# Nanobody substitutions against a TipAS domain protein

The target is a TipAS antibiotic-recognition domain-containing protein from Macrococcus.

Target sequence: MTEQQKFEAFKEEKLKDNEALYGDELREKYDEATLSKSHAHYRHLSQGLFNKAEDAERKMFELLSVMINENLDVSDSIGKEIFEYHKMWLEIMSGMYSAEYHRNLASLYVQDERFAQYYNERVEGSCERLSETILHYTK

Starting nanobody, numbered sequentially along the chain: EVQLVESGGGLVQPGRSLTLSCAASGNAIGLFPTGWYRQAPGKQRELVAAINFDTTNYADSVKGRFTISRDNAKNSIYLQMNSLRPEDTALYYCAAEINLPLGVSYWGQGTQVTVSS

The predicted pose of the binder on its target:
């Protein structure tokens, strides 16, 4: 299997895992055409862009851990770095960006425990600090 | 906690119009993929209209009669329903979807629309 074939198989597995997690819920809300648009963007991500997004998210979590452990303020330069990595991840994964959209997500993440758990399982306390950081840099 | 609240349903005569509203608490839902669904008694729920970023989509049965729109400042989406027919009678729901970092959906409780002579 070529490296490109391995990458395409990996993307299909990730899409299948995502679809299994969200498929019934999404189908209840939207017709197949709407679902196809979301999957089409994901399927068109290059391996390079996908890896860049994963790296950005990983670095974001590393910096959030530092911010929390050293009790740093969101205005510290590390806060700007956290914001830029999450922005990069979001731009790549969604295919669009606006500061208003980013603020909306940040606010939602702390209001819904499913999103809060996603972040806090990786780094305890990170959801609140991430939201605070995003809100600071999207004024 | 995100909550969606529909309003604007009612009893109307065929050929008349209604505007449905869906307001969200705590977040601007108009920036997320959102839509209107309806369910008549004994039938499957069906998509009526959706708005996803700059794109709208309509069920064939409502094209040309219904218009979905949004007002981000009021954190609301709307369904303008013109030329109503008895077959439009249903419970109308609004819903929103967030896919990043994981998929989560939010549903309203519904607002009843009854089209009858």
């Amino acid at each position: 299997m070529t490296e490109q074939q391995k990458f395409e198989a990996f993307k299909e597995e990730k899409l299948k895992d995502n679809e299994a997690l969200y498929g019934d819920e999404l189908r209840e809300k939207y017709d197949e055409a709407t679902l196809s648009k979301s999957h089409a963007h994901y399927r068109h991500l290059s391996q390079g862009l996908f890896n860049k997004a994963e790296d950005a998210e990983r670095k974001m979590f590393e910096l959030l851990s530092v911010m929390i452990n050293e009790n740093l303020d969101v205005s510290d330069s590390i806060g700007k770095e956290i914001f830029e990595y999450h922005k990069m991840w979001l731009e790549i994964m969604s295919g669009m960006y606006s500061a208003e959209y980013h603020r909306n997500l940040a606010s939602l993440y702390v209001q819904d425990e499913r999103f809060a758990q996603y972040y806090n399982e990786r780094v305890e306390g990170s959801c609140e600090r991430l939201s605070e950081t995003i809100l600071h840099y999207t004024k | 906690e995100v909550q969606l609240v529909e309003s604007g349903g009612g009893l109307v005569q065929p050929g008349r119009s209604l505007t449905l509203s869906c307001a969200a608490s705590g977040n601007a839902i108009g920036l997320f993929p959102t839509g209107w669904y309806r369910q008549a008694p004994g039938k499957q729920r069906e998509l009526v209209a959706a708005i996803n970023f700059d794109t709208t989509n309509y069920a064939d049965s409502v094209k040309g009669r219904f218009t979905i729109s949004r007002d981000n400042a009021k954190n609301s989406i709307y369904l303008q329903m013109n030329s109503l027919r008895p077959e439009d009678t249903a419970l109308y729901y609004c819903a929103a979807e967030i896919n990043l970092p994981l998929g989560v959906s939010y549903w309203g409780q519904g607002t009843q629309v009854t089209v009858s002579s």

All structures and binding effects here are model predictions, and experiments might show otherwise.

## CDR3 and its neighbours

What follows from changing the binder's Leu102 to Val, where CDR3 rests against the target's Tyr22, Phe115 and Tyr118?

Prediction: The mutant outperforms the start in silico and becomes the parent, the design on which further substitutions are made. Val102 keeps Phe115 and Tyr118 but leaves Tyr22. The pose shifts, adding hydrogen bonds from binder Tyr37 and Asn99 to target Leu21 and Lys14, respectively. A shorter hydrophobic side chain may let the loop settle more comfortably.

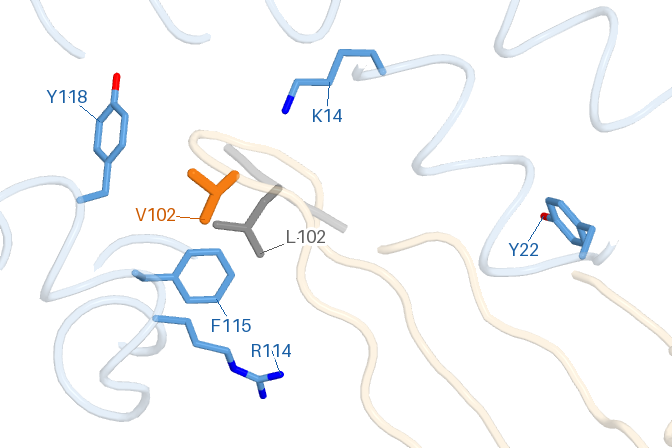
Leu102 to Val, with the old side chain gray, the new one orange, and target residues including Tyr22, Phe115 and Tyr118 blue. The close-ups each come from a single predicted structure, whose polar contacts are dashed; the text goes by what most predictions agree on, which may be fewer bonds.

How does CDR3 take Asn99 to Thr, Leu100 to Val and Val104 to Ile together? Asn99's backbone bonds to target Lys14, Leu100 lies against target Trp89, Met93 and Ser94, and Val104 meets target Arg114 and Phe115.

Prediction: The combination is predicted to be neutral, and the parent stays. On the target, Thr99 meets Ser38, Val100 adds Leu90 and Leu105, and Ile104 adds Tyr22. These conservative changes preserve the backbone hydrogen bond from position 100 to target Tyr109, and losses elsewhere in the shifted pose may offset the gains.

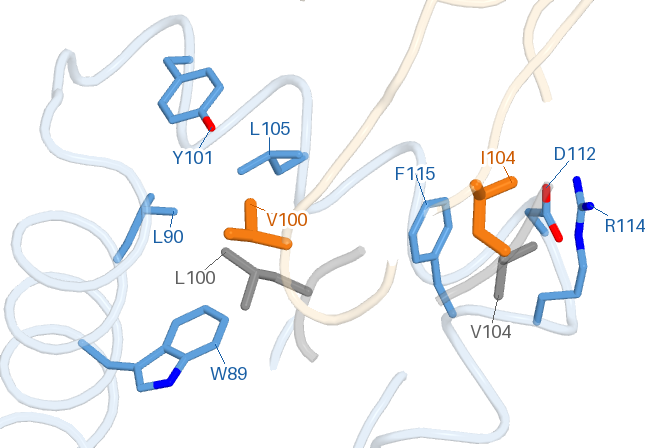
Leu100 to Val and Val104 to Ile, near target Trp89, Leu90, Leu105, Arg114 and Phe115.

What about Phe32 to Asp in CDR1, with Ala96 to Val and Tyr106 to Pro in CDR3? Phe32 contacts target Tyr101 and Leu105, Ala96 has no stable partner, and Tyr106 hydrogen-bonds to target Asp112.

Prediction: The set is predicted to be highly deleterious, and the binder cannot be placed reliably. Asp puts charge at a hydrophobic contact, while Pro removes a hydroxyl and constrains the backbone. Either could be costly, but no substitution can be blamed individually.

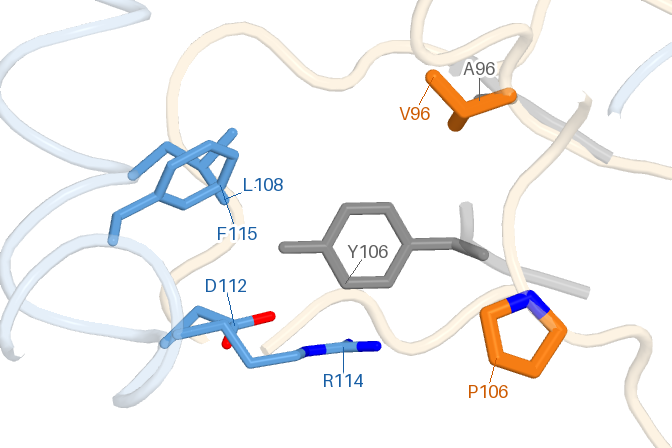
Tyr106 to Pro and Ala96 to Val, overlaid on the parent's pose near target Leu108, Asp112 and Phe115.

## The CDR2 edge

Does Thr55 to Gly matter, given that this CDR2 residue only grazes target Thr34?

Prediction: Predicted binding is far weaker, with no dependable model of the complex. So faint a contact does not explain the loss. Glycine may make the loop too flexible.

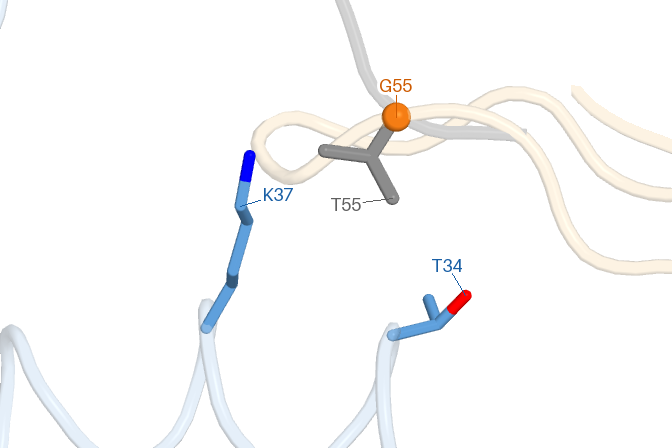
Thr55 to Gly, overlaid on the parent's pose beside target Thr34 and Lys37.

And Thr55 to Trp, which puts a large ring at that same light contact with target Thr34?

Prediction: This mutant is far inferior by the score, and its placement is uncertain. Since both removing and enlarging the side chain are costly, threonine may be supporting the shape of CDR2.

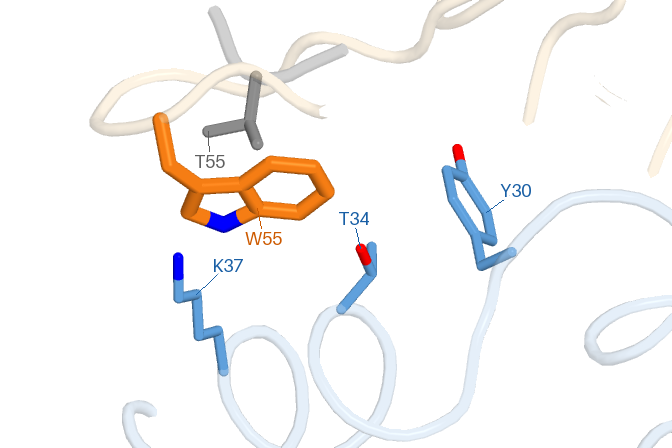
Thr55 to Trp, with target Tyr30, Thr34 and Lys37.

## The CDR3 tip and its surroundings

What happens with Asn99 to Ile, at a binder position that holds target Lys14 through its backbone?

Prediction: The substitution is predicted to be harmless, but offers no clear gain and is not kept. Ile99 retains the bond and adds contact with target Asp17 and Tyr42. A backbone bond needs no particular side chain, which may explain the tolerance.

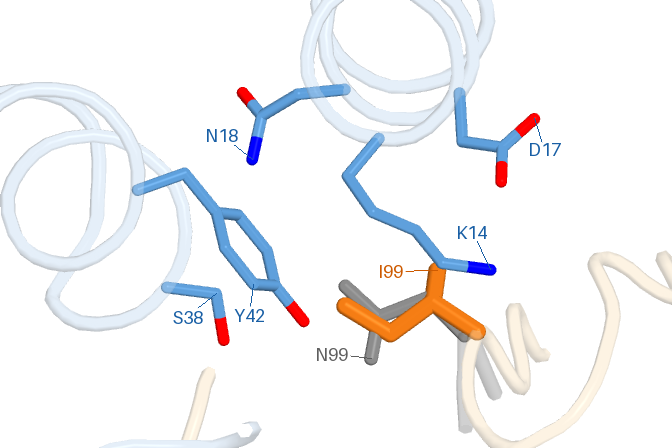
Asn99 to Ile, among target Lys14, Asp17, Ser38 and Tyr42.

How does Pro101 to Gly fare? The binder's proline sits among target Trp89, Tyr109, Phe115, Tyr118 and Tyr119, and its backbone bonds to target Lys14.

Prediction: The mutant badly underperforms in silico and has no trustworthy pose. Proline probably both fills this aromatic pocket and stiffens the loop, and glycine can do neither.

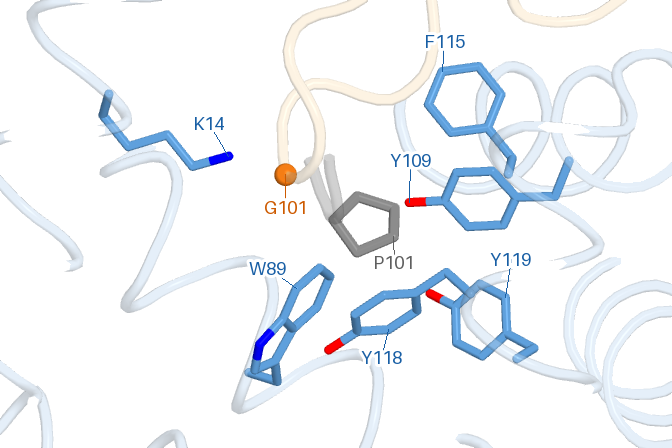
Pro101 to Gly, overlaid on the parent's pose among target Trp89, Tyr109, Phe115, Tyr118 and Tyr119.

What does Pro101 to Lys do amid the same aromatic rings of the target?

Prediction: It is predicted to be very harmful, again leaving the binding geometry unresolved. Although lysine can interact favourably with aromatic rings, a long, charged chain seems a poor replacement for compact proline here.

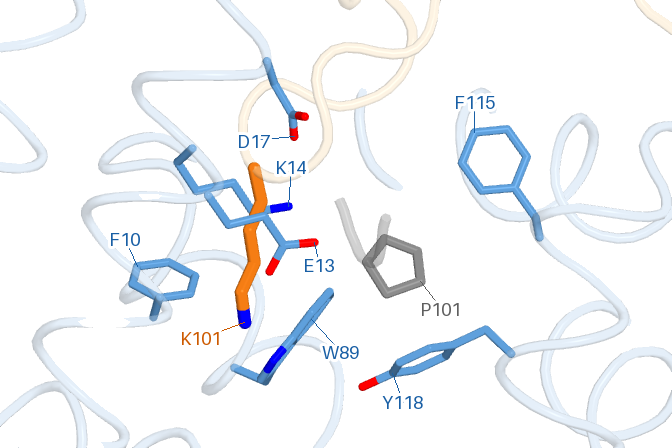
Pro101 to Lys, with target Lys14, Trp89, Phe115 and Tyr118.

What comes of Gly103 to Ser, where CDR3 just brushes target Lys14 and Asp17?

Prediction: Predicted binding is stronger, and this mutant becomes the parent. Ser103 has no lasting target contact, but the pose shifts so that binder Pro33, Tyr37 and Leu47 gather around target Leu35. Binder Glu1 also loses its close approach to the like-charged target Asp112. The benefit looks indirect, perhaps arising from altered loop shape.

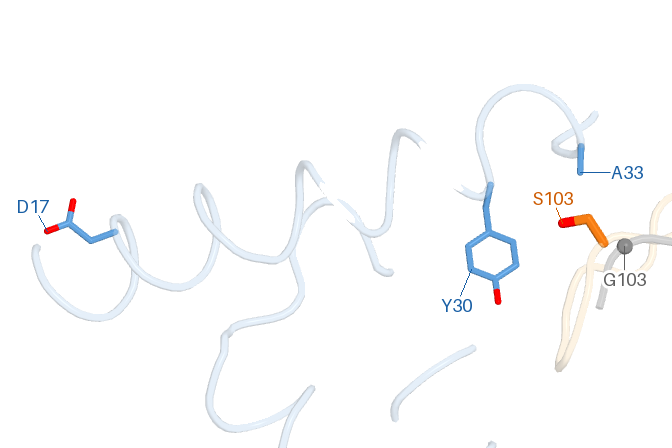
Gly103 to Ser, with target Asp17, Tyr30 and Ala33.

What if Pro33 to Trp in CDR1 joins Ala96 to Tyr and Ile98 to Met in CDR3? Pro33 touches target Leu35, Ala96 has no regular contact, and Ile98 lies against target Leu108 and Phe115.

Prediction: The trio is inferior by the score and is dropped. In a shifted pose, Trp33 meets target Tyr22, Met98 adds target Leu105, and Tyr96 finds no partner. Binder positions 33 and 37 both let go of target Leu35, a plausible cost, though the substitutions' effects cannot be separated.

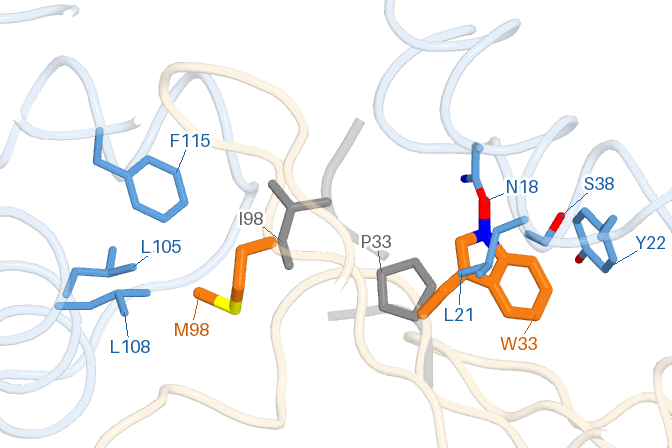
Ile98 to Met and Pro33 to Trp, with the parent overlaid on the new pose near target Tyr22, Leu105, Leu108 and Phe115.

With Ser103 in the parent, how does Pro101 to Gly behave? The proline still contacts target Trp89, Tyr109, Phe115, Tyr118 and Tyr119.

Prediction: Predicted binding is much weaker. Gly101 only skims Trp89 and Tyr118, and neighbouring binder Leu100 loses its backbone bond to target Tyr109. This suggests that proline positions its neighbour as well as filling the pocket.

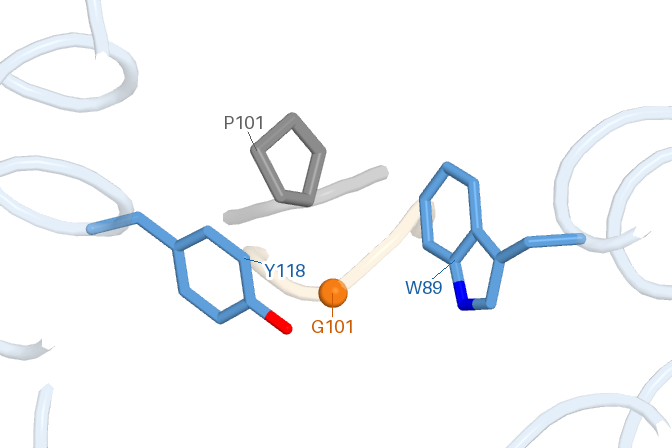
Pro101 to Gly, with the parent overlaid on the new pose beside target Trp89 and Tyr118.

## Around CDR1 and CDR2

What is the effect of Phe53 to Asn, replacing a CDR2 ring that leans on target Met96?

Prediction: The change is predicted to be neutral, so the parent stands. Asn53 makes only glancing contact with target Lys37 and Met96. The binder shifts, trading contacts at target Leu35 for others at target Tyr22, Lys14 and Asp112. The ring appears dispensable.

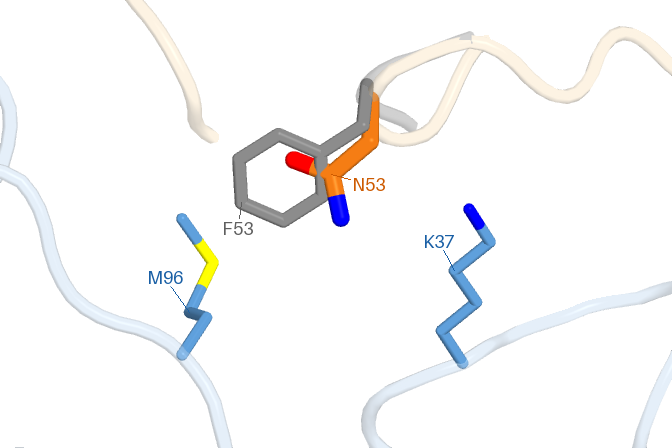
Phe53 to Asn, with the parent overlaid on the new pose beside target Lys37 and Met96.

How does Phe53 to Asn fare alongside Gly26 to Asp and Leu31 to Gly in CDR1? Phe53 contacts target Met96, Gly26 grazes target Gln111, and Leu31 rests on target Glu100 and Tyr101.

Prediction: Together they are predicted to be beneficial, and all three enter the parent. The new residues touch the target only lightly, but the backbone of binder Gly30 gains a hydrogen bond to target Asn104. Glycine at 31 may let CDR1 bend toward it, although that substitution is not tested alone.

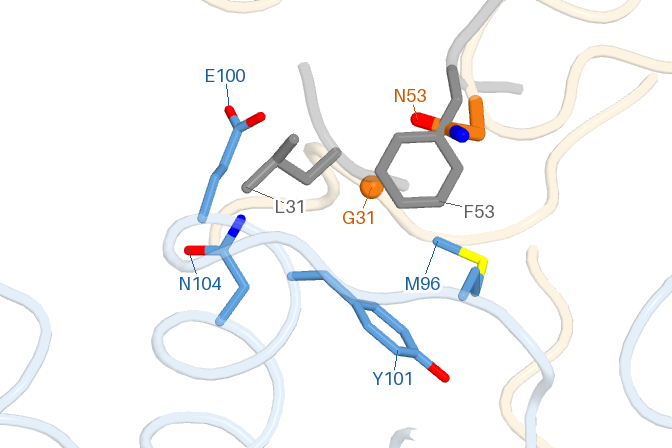
Leu31 to Gly and Phe53 to Asn, near target Met96, Glu100, Tyr101 and Asn104.

What results from Gly31 to His, Asn57 to Met and Leu100 to Val, one in each CDR? Gly31 brushes target Met96, Glu100 and Tyr101, Asn57 bonds to the backbone of target Glu32, and Leu100 contacts target Trp89, Met93 and Ser94.

Prediction: The mutant underperforms in silico and is set aside. His31 settles against Glu100 and Tyr101, and Val100 adds target Leu90 and Leu105, but Met57 loses the hydrogen bond. As the pose shifts, binder Gly30 and Phe32 also release target Asn104. The lost polar contacts may outweigh the added packing.

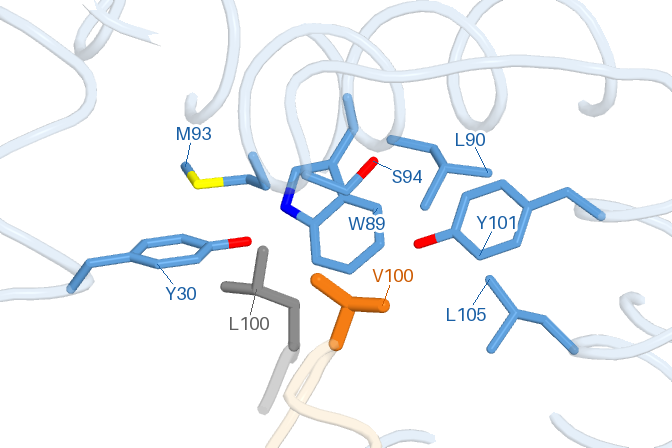
Leu100 to Val, with the parent overlaid on the new pose near target Trp89, Leu90, Met93 and Leu105.

What does Asp26 to Gly do, restoring the starting CDR1 residue where aspartate lightly touches target Gln111?

Prediction: The reversal is predicted to be helpful and is kept. Gly26 hydrogen-bonds to Gln111 through its backbone, while binder Asn27 gains a bond to the same residue and contact with target Ser107. Glycine's backbone freedom probably permits a closer fit.

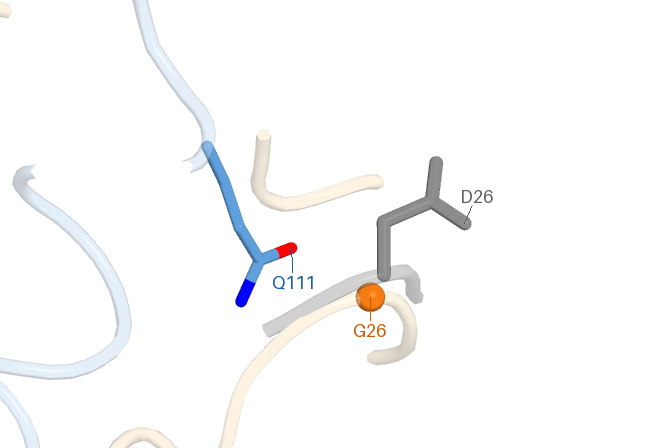
Asp26 to Gly, beside target Gln111.

## The whole interface

The best design carries Leu31 to Gly, Phe53 to Asn, Leu102 to Val and Gly103 to Ser. It is far superior to the start by the score, and its interface is modelled with confidence.

Final sequence: EVQLVESGGGLVQPGRSLTLSCAASGNAIGGFPTGWYRQAPGKQRELVAAINNDTTNYADSVKGRFTISRDNAKNSIYLQMNSLRPEDTALYYCAAEINLPVSVSYWGQGTQVTVSS

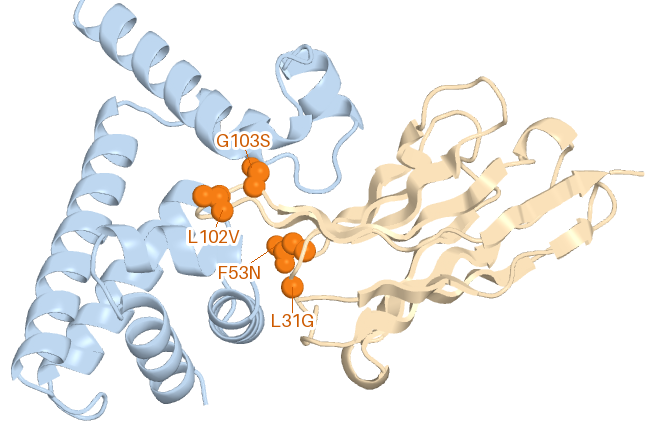
The final complex, with the target pale blue, the binder pale orange and side chains that differ from the start as orange spheres.

The predictions favor a hydrophobic CDR3 with Pro101 in the target's aromatic pocket. Aliphatic side chains surround it at binder positions 98, 100, 102 and 104, with Val preferred to Leu at 102, while Ser is preferred to Gly at 103. Aromatic Phe32 and Tyr106 on the binder both cover target Leu108, and binder Pro33, Tyr37 and Leu47 enclose target Leu35.

In CDR1, the models favor glycine at 26, and possibly at 31, with backbone hydrogen bonds from the loop to target Gln111 and Asn104. Binder positions 53 and 99 tolerate the alternatives tried. The predictions argue against Gly or Lys at 101, against Gly or Trp in place of Thr55, and, less specifically, against combinations that strip the binder's aromatic contacts or loosen its hold on target Asn104.